The target was a DUF7793 domain-containing protein.

Target sequence: MDADYFENDYARLWIANQILFFEYKENVVLDLEAAQKVVLDRLMIQNEKEYPVLCDVRGIIDSDKAGRDYLAQSGSIMSKAVALLVHPNTSQVMSKFYLEVSKPRVSTRVFTDKNEAVNFLQYFI

Starting antibody Fv, with heavy (HC) and light (LC) chains each numbered sequentially: VH: EVQLQQSGPELVKPGASVKMSCKASGYTFTTYIMHWVKQKPGQGLEWIGYIDTNDGETKYNEKFKGKATLTSDKSSSTAYMELSSLTSEDSAVYYCARGDKTTYWGQGTLVTVSA VL: DIVMTQSPATLSVTPGDRVSLSCRASQSINFMLHWYRQKSHESPRLLIKYMNVLVSGIPSRFSGSGSGSDFTLSINSVEPEDVGVYYCQNALSSPYTFGSGTKLEIK

The two are predicted to dock like this:
């Protein structure tokens, strides 16, 4: 187990090569409780240091407005940049999710390829 | 038991420099960042900056850039702060504090700048 | 820089009272607010992290609330050991500024 590894009911989080990896588990419904939990647990593992974040959202199957609003407001706290890793053929439901959580506060880009996402984040180390 | 033991009090003249230490024990030194905080007598707390003890990365409050220099030594598990060009405004207690969910503080180092 | 404004400056209470200490940020800091207590001649001690997360070993009579720019530390039944100066701290962005403090006294 990675020394910086952590998981809760909704996500797996770890730090490797100065990047924070944030992976939603399969079949997650992103509501307010889930959004609050994953943000707080990310801040706890970060130990007060900012990181570029790879946010793998491919395990999310649905979301409600409260969860999306929370991530839009708070999801990028203590991040240097965000790479959202999504499925290649995005539905209208998931497109709304990506638009709402992609805020201009930090550099944020959407990727379907993990290597490209990691390459983008290297710029922000 | 986690401990942060700071170096003893310093009496220094204006224009001089002082370097104080914060020795960590009871945990893996490189796992946590180290904050430094100033408190003038009878006054509140002022954040100086931090150092990442693993890679040496620093972040400073702009007010302290050029005044404070943060370094660390992994082999002795010790963080350091050097204050330069001392004036009476630098007379204070200086704390180190470990950044985490249960922040641990050193006992403080008193610096007195007196002609 | 984010300015943290605490009120009142001094609060005199009787043991058993419920008290509230206010901290206001000059701009939104979301929930990124820490609370400390400093007893006379001691180092500060973290009480609450991220607005409302009680630190292990801190009595449950302490709690935090708020959002955005307005935050409250509550003590639901003050004890004599709670005497000291309470500081809030911006934890959102550098510089991680502290408030001016609220001195809690027992009458």
């Amino acid at each position: 187990m990675d020394a910086d590894y952590f998981e809760n009911d909704y996500a797996r989080l770890w730090i490797a090569n100065q990047i924070l990896f944030f992976e939603y588990k399969e079949n997650v419904v992103l509501d307010l409780e889930a959004a609050q939990k994953v943000v707080l647990d990310r801040l706890m593992i970060q130990n007060e240091k900012e990181y570029p974040v790879l946010c793998d959202v491919r395990g999310i199957i649905d979301s409600d407005k409260a969860g999306r609003d929370y991530l839009a407001q708070s999801g990028s706290i203590m991040s240097k940049a965000v790479a959202l890793l999504v499925h290649p053929n995005t539905s209208q439901v998931m497109s709304k999710f990506y638009l709402e959580v992609s805020k201009p506060r930090v550099s944020t880009r959407v990727f379907t390829d993990k290597n490209e996402a990691v390459n983008f984040l290297q710029y922000f180390i | 038991e986690v401990q942060l033991q700071q170096s003893g009090p310093e009496l220094v003249k204006p224009g001089a420099s002082v370097k104080m230490s914060c020795k960590a024990s009871g945990y893996t030194f490189t796992t946590y960042i180290m904050h430094w905080v100033k408190q003038k007598p009878g006054q509140g707390l002022e954040w100086i900056g931090y150092i990442d003890t693993n890679d040496g990365e620093t972040k400073y409050n702009e007010k302290f850039k050029g005044k404070a220099t943060l370094t660390s030594d992994k082999s002795s598990s010790t963080a350091y702060m050097e204050l330069s060009s001392l004036t009476s405004e630098d007379s204070a207690v200086y704390y180190c504090a470990r950044g985490d969910k249960t922040t641990y503080w050193g006992q403080g180092t008193l610096v007195t700048v007196s002609a | 820089d984010i300015v943290m404004t605490q009120s009142p400056a001094t609060l005199s209470v009787t043991p058993g009272d419920r008290v509230s200490l206010s901290c206001r940020a000059s701009q939104s800091i979301n929930f990124m607010l820490h609370w400390y207590r400093q007893k006379s001649h001691e180092s500060p001690r973290l009480l609450i992290k991220y607005m409302n997360v009680l630190v292990s070993g801190i009595p449950s009579r302490f709690s935090g609330s708020g959002s955005g720019s307005d935050f409250t530390l509550s003590i639901n039944s003050v004890e004599p050991e709670d005497v000291g100066v309470y500081y809030c701290q911006n934890a959102l962005s550098s510089p991680y500024t502290f408030g001016s403090g609220t001195k809690l006294e027992i009458k």

All structures here were modelled, so every effect on binding is a prediction rather than a measurement.

## Mutant 1: LC S94R

LC Ser94, in CDR-L3, had no steady contact with the target. The mutant was predicted to bind more tightly and became the parent sequence. The arginine formed a salt bridge with target Glu50, which apparently outweighed the loss of one between HC Asp55 and target Lys49.

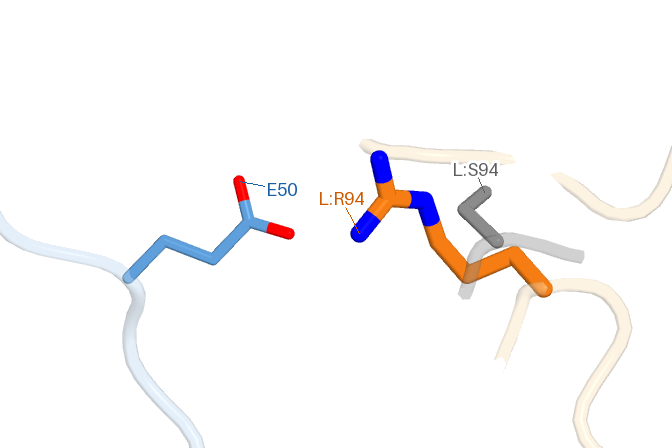
LC S94R beside target Glu50, with the old side chain gray, the new one orange and the target blue. Dashes in these pictures mark polar contacts in a single prediction; some don't hold up in repeat predictions, and the text doesn't count them.

## Mutant 2: HC K101H

HC Lys101, in CDR-H3, packed against target Met44. The change was predicted to be tolerated, without gain, and was not kept. Histidine touched target Met44 and Glu48 and hydrogen-bonded to the latter through its backbone. LC Lys49 gained contact with target Met44 but lost its salt bridge to Glu48, so the effects may have cancelled.

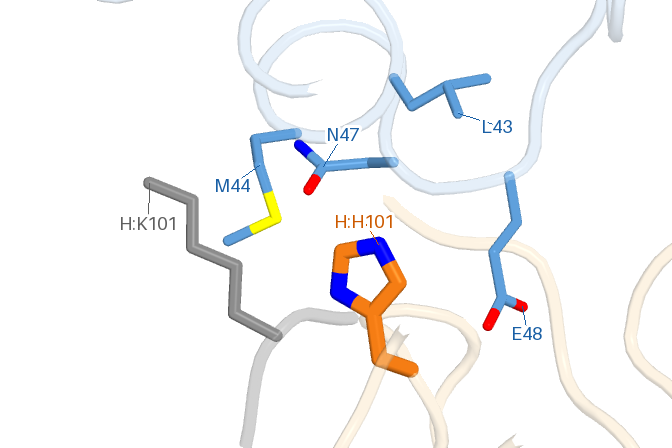
HC K101H near target Met44 and Glu48, with the old binder laid onto the new pose.

## Mutant 3: LC N30G + Y50H + R94L

LC Asn30 touched target Ile77 and hydrogen-bonded to Ser74, LC Tyr50 lay against target Leu40, Leu43 and Met44, and LC Arg94 paired with target Glu50. The mutant scored far below the parent sequence and was dropped. Glycine and leucine made no steady contacts, and the smaller histidine ring missed target Met44. All three losses probably contributed.

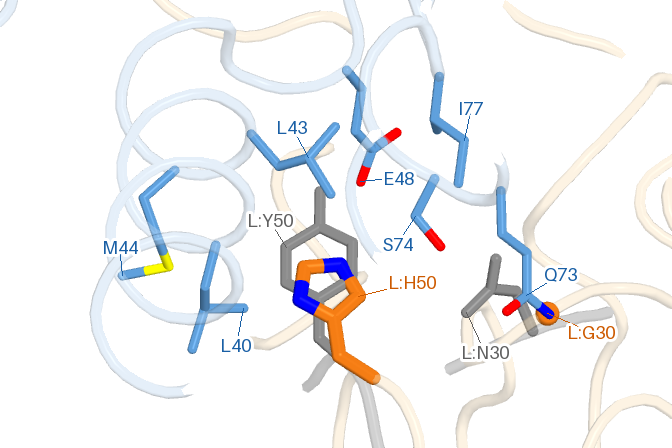
LC Y50H + N30G with target Leu40, Leu43, Met44, Ser74 and Ile77.

## Mutant 4: HC Y32H + G99A + LC I29V

HC Tyr32 rested on target Asn47, HC Gly99 grazed target Asn47 and Glu48, and LC Ile29 had no steady contact. Predicted binding was about the same, and the parent sequence stayed. Histidine retained target Asn47, alanine packed against Glu48, and valine made no steady contact. LC His34 also gained a hydrogen bond to target Glu48, with no evident net benefit.

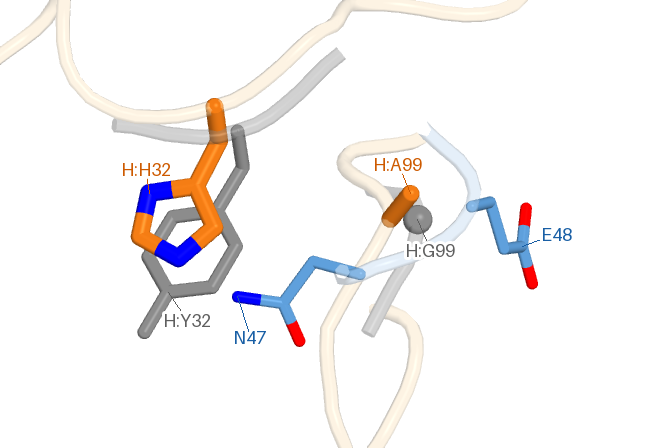
HC G99A + Y32H beside target Asn47 and Glu48.

## Mutant 5: HC D100R

HC Asp100, in CDR-H3, only brushed target Asn47 and Glu48. The change was predicted to be very damaging and was discarded. Arginine packed against target Asn47 and made a backbone hydrogen bond to it. However, HC Lys101 left target Met44, and the LC salt bridges to target Glu48 and Glu50 disappeared. The long, positive side chain probably disturbed its neighbours.

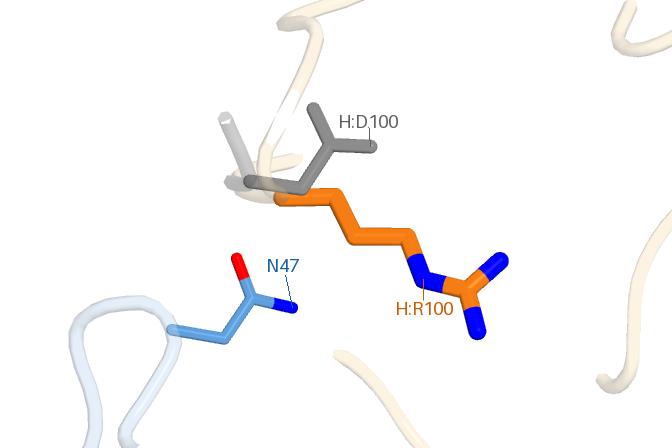
HC D100R beside target Asn47.

## Mutant 6: HC D52S + G99S + LC F31G

HC Asp52 formed a salt bridge with target Lys49, HC Gly99 grazed target Asn47 and Glu48, and LC Phe31 covered target Val39 and Leu43. The mutant was predicted to bind far more weakly and was set aside. No reliable pose emerged. Removing both a charge pair and an aromatic ring was a plausible cause.

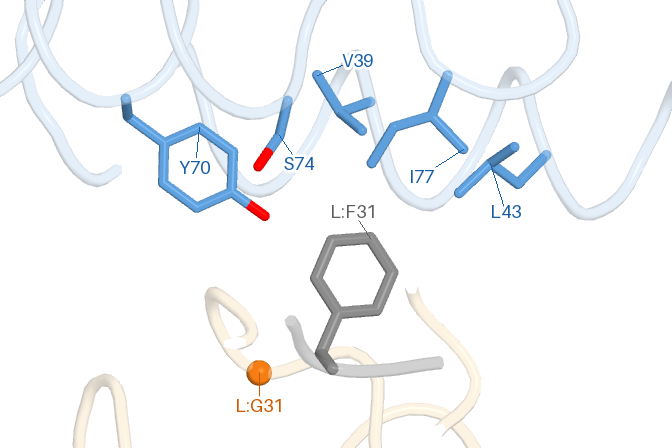
LC F31G with target Val39, Leu43 and Ile77.

## Mutant 7: HC Y32F

HC Tyr32, in CDR-H1, lay against target Asn47. The mutant scored level with the parent sequence and was not adopted. Phenylalanine kept the contact, suggesting that the hydroxyl mattered little.

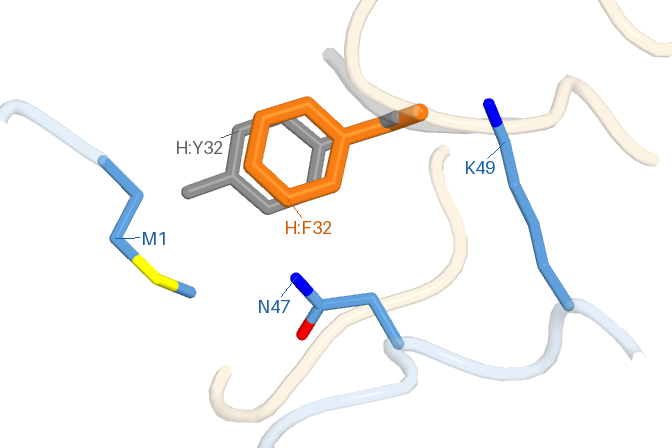
HC Y32F near target Asn47.

## Mutant 8: HC Y32F + LC F31Y + M32I

HC Tyr32 touched target Asn47, LC Phe31 touched target Val39 and Leu43, and LC Met32 touched target Leu43 and Ile77. The modelled interaction got much weaker, and the changes were dropped.

HC Phe32 kept its contact and had been neutral alone, which implicated the LC pair. The new tyrosine left target Val39 and Leu43 to pack against and hydrogen-bond with Tyr70 and Leu40, the latter through its backbone. The shorter, branched isoleucine scarcely reached its partners, and LC Asn30 lost target Ile77. Poorer hydrophobic packing was the likely cost.

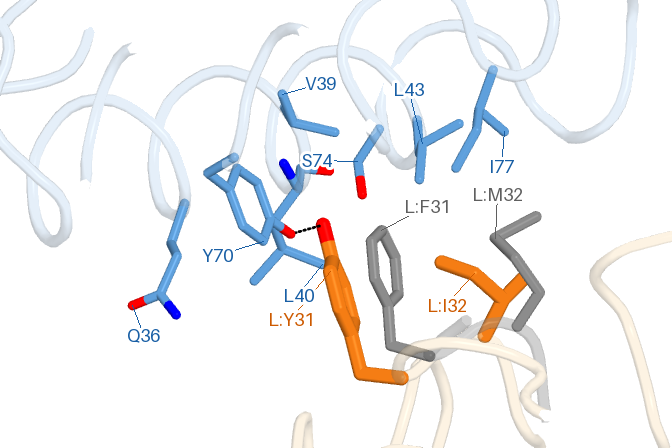
LC F31Y + M32I with target Val39, Leu40, Leu43, Tyr70 and Ile77.

## Mutant 9: LC Y50R

LC Tyr50, in CDR-L2, covered Leu40, Leu43 and Met44 on a target helix. Arginine was predicted to weaken binding severely and was not kept. The complex could not be modelled with confidence. A charged side chain was presumably a poor substitute for a broad ring on this nonpolar surface.

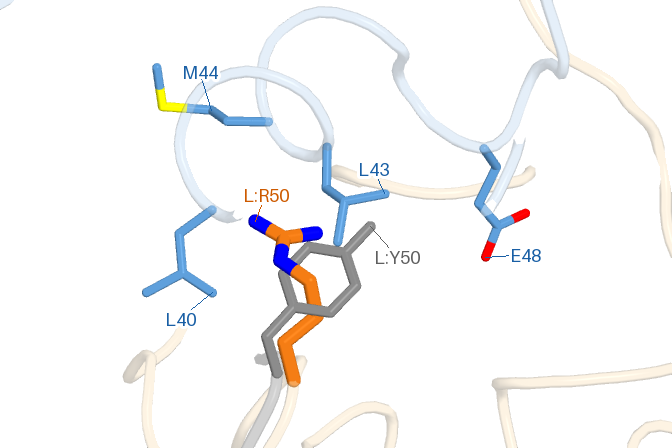
LC Y50R with target Leu40, Leu43 and Met44.

## Mutant 10: HC D100G + LC N30M + A91M

HC Asp100 brushed target Asn47 and Glu48, LC Asn30 hydrogen-bonded to target Ser74 and touched Ile77, and LC Ala91 had no steady contact. Together the changes were predicted to be advantageous, and all entered the parent sequence.

LC Met30 packed along target Gln73, Ser74 and Ile77, LC Met91 reached target Glu48, and the glycine remained marginal. HC Glu57 gained a salt bridge to target Lys80, while HC Lys101 lost target Met44 and LC Lys49 lost its bridge to target Glu48. Added packing and one less acid near target Glu48 could both have helped.

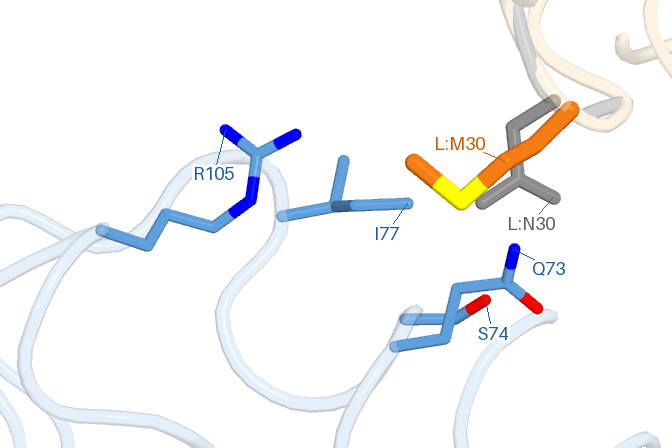
LC N30M beside target Gln73, Ser74 and Ile77.

## Mutant 11: HC H35N + LC F31Y + H34R

HC His35 hydrogen-bonded to target Glu48, which LC His34 only grazed, and LC Phe31 packed against target Val39, Leu43 and Ile77. This mutant was predicted to bind much more weakly and was abandoned.

Asparagine kept the hydrogen bond, arginine added a salt bridge to target Glu48, and the HC Gly100 backbone bonded to it too. But tyrosine again left the nonpolar patch for target Tyr70, and LC Val53 lost target Leu40. Polar gains apparently could not replace that packing, although no change was isolated.

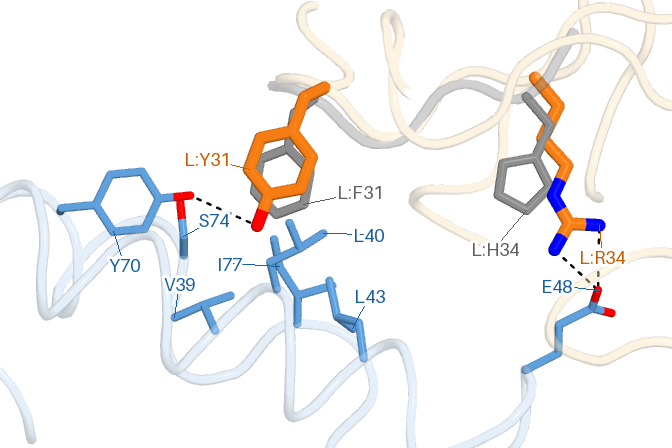
LC F31Y + H34R with target Val39, Leu43, Glu48, Tyr70 and Ile77.

## Mutant 12: LC M30N + M32W + M91K

LC Met30 touched target Gln73, Ser74 and Ile77, LC Met32 touched target Leu43 and Ile77, and LC Met91 touched target Glu48. Replacing all three was predicted to be highly damaging, so they stayed. With no dependable pose, the cause was unclear, though rigid, bulky tryptophan may not have fitted where flexible methionine had.

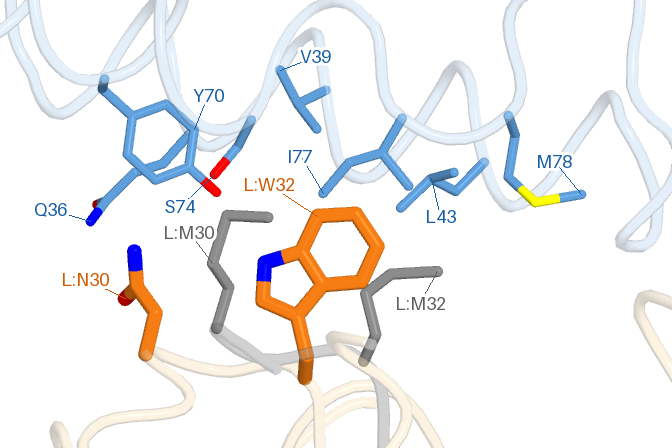
LC M32W + M30N with target Leu43, Ser74 and Ile77.

## Mutant 13: HC F29T + T31Y + G99A

HC Phe29 and Thr31, in CDR-H1, had no steady contacts, and HC Gly99 grazed target Glu48. The modelled interaction got stronger, and this became the parent sequence.

Tyrosine packed against target Ile15, Gln18, Lys49 and Tyr51 and hydrogen-bonded to the Gln18 backbone. The new threonine touched target Asp2 and Ala3, and alanine touched target Asn47 and Glu48. HC Thr28 and Thr30 gained hydrogen bonds to the target's Asp2 backbone and Asp4, respectively. This wider footprint probably outweighed the lost contacts of HC Tyr32 with target Asn47, LC Met30 with target Ser74, and LC Phe31 with target Val39.

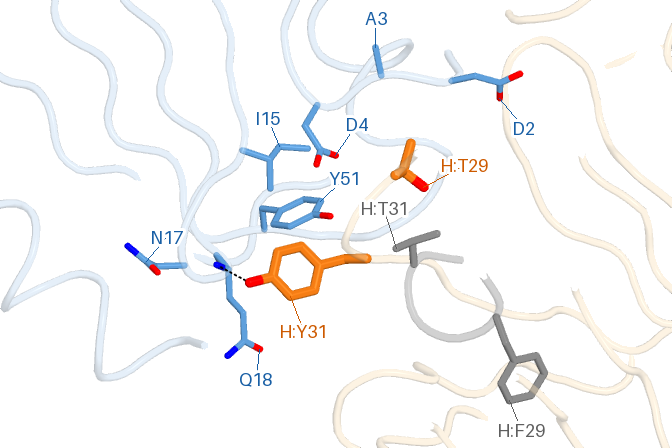
HC T31Y + F29T with target Asp2, Ala3, Ile15, Gln18 and Tyr51.

## Mutant 14: LC F31W

LC Phe31 packed against target Leu43 and Ile77. Tryptophan was predicted to be tolerated but no better, and was not retained. It exchanged target Ile77 for Val39 and hydrogen-bonded to Tyr70. Unlike tyrosine, it stayed on target Leu43, which may explain the tolerance.

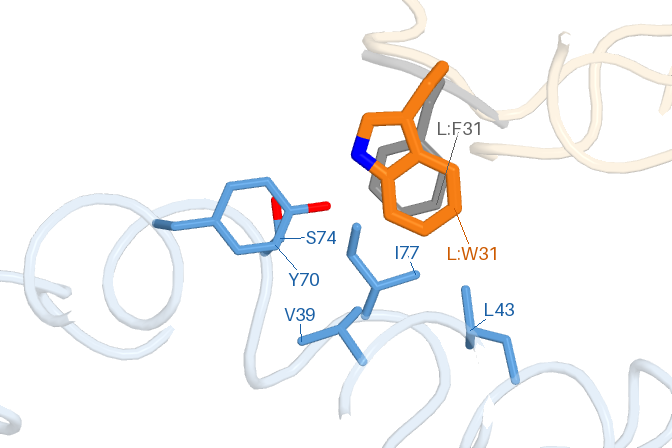
LC F31W with target Val39, Leu43, Tyr70 and Ile77.

## Mutant 15: HC K101D

HC Lys101 now hydrogen-bonded to target Asp2 through its backbone. The charge reversal left predicted binding essentially unchanged and was not carried forward. Aspartate kept that bond, added one to the target Asp2 backbone, and packed against Met1 and Asp2. Repulsion between the two acids may have offset these gains.

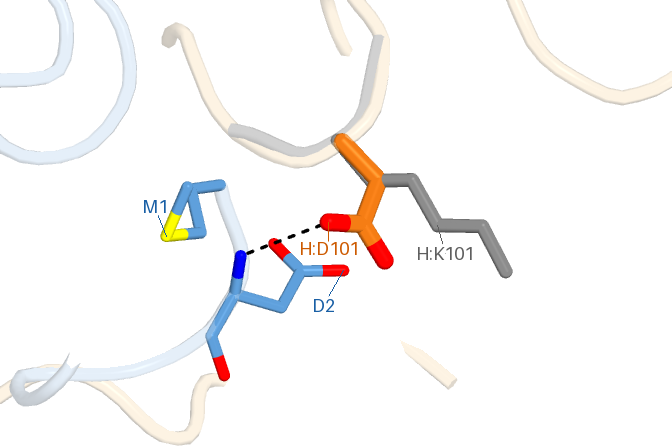
HC K101D beside target Met1 and Asp2.

## What the predictions favored

Mutant 13 was the best design and was predicted, with a confidently modelled interface, to bind far more tightly than the start. It carried HC F29T + T31Y + G99A + D100G and LC N30M + A91M + S94R.

Final sequence: VH: EVQLQQSGPELVKPGASVKMSCKASGYTTTYYIMHWVKQKPGQGLEWIGYIDTNDGETKYNEKFKGKATLTSDKSSSTAYMELSSLTSEDSAVYYCARAGKTTYWGQGTLVTVSA VL: DIVMTQSPATLSVTPGDRVSLSCRASQSIMFMLHWYRQKSHESPRLLIKYMNVLVSGIPSRFSGSGSGSDFTLSINSVEPEDVGVYYCQNMLSRPYTFGSGTKLEIK

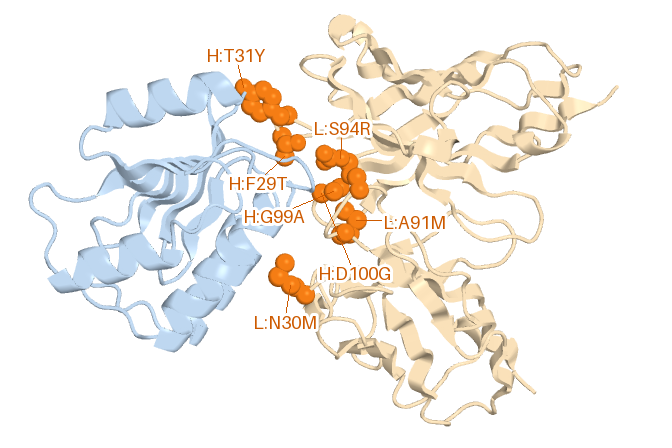
The final complex, with the target pale blue, the binder pale orange and the changed side chains as orange spheres.

The predictions favored nonpolar cover for target Leu40, Leu43, Met44 and Ile77, from LC Tyr50, phenylalanine or tryptophan at LC 31, and methionines at LC 30 and 32. On the target's charged loop, they favored LC Arg94 opposite Glu50, HC Asp52 opposite Lys49, and HC His35, LC His34 and LC Met91 around Glu48, with small residues at HC 99 and 100. HC Tyr31 and the threonines at HC 28 to 30 extended the interface to the target's N-terminal region, though their separate contributions were untested.

HC 32 and 101 accepted the substitutions tried without predicted gain. The predictions argued against arginine at LC 50 or HC 100 and, on evidence from combined changes only, against glycine or tyrosine at LC 31, isoleucine or tryptophan at LC 32, and trading hydrophobic packing for extra polar bonds.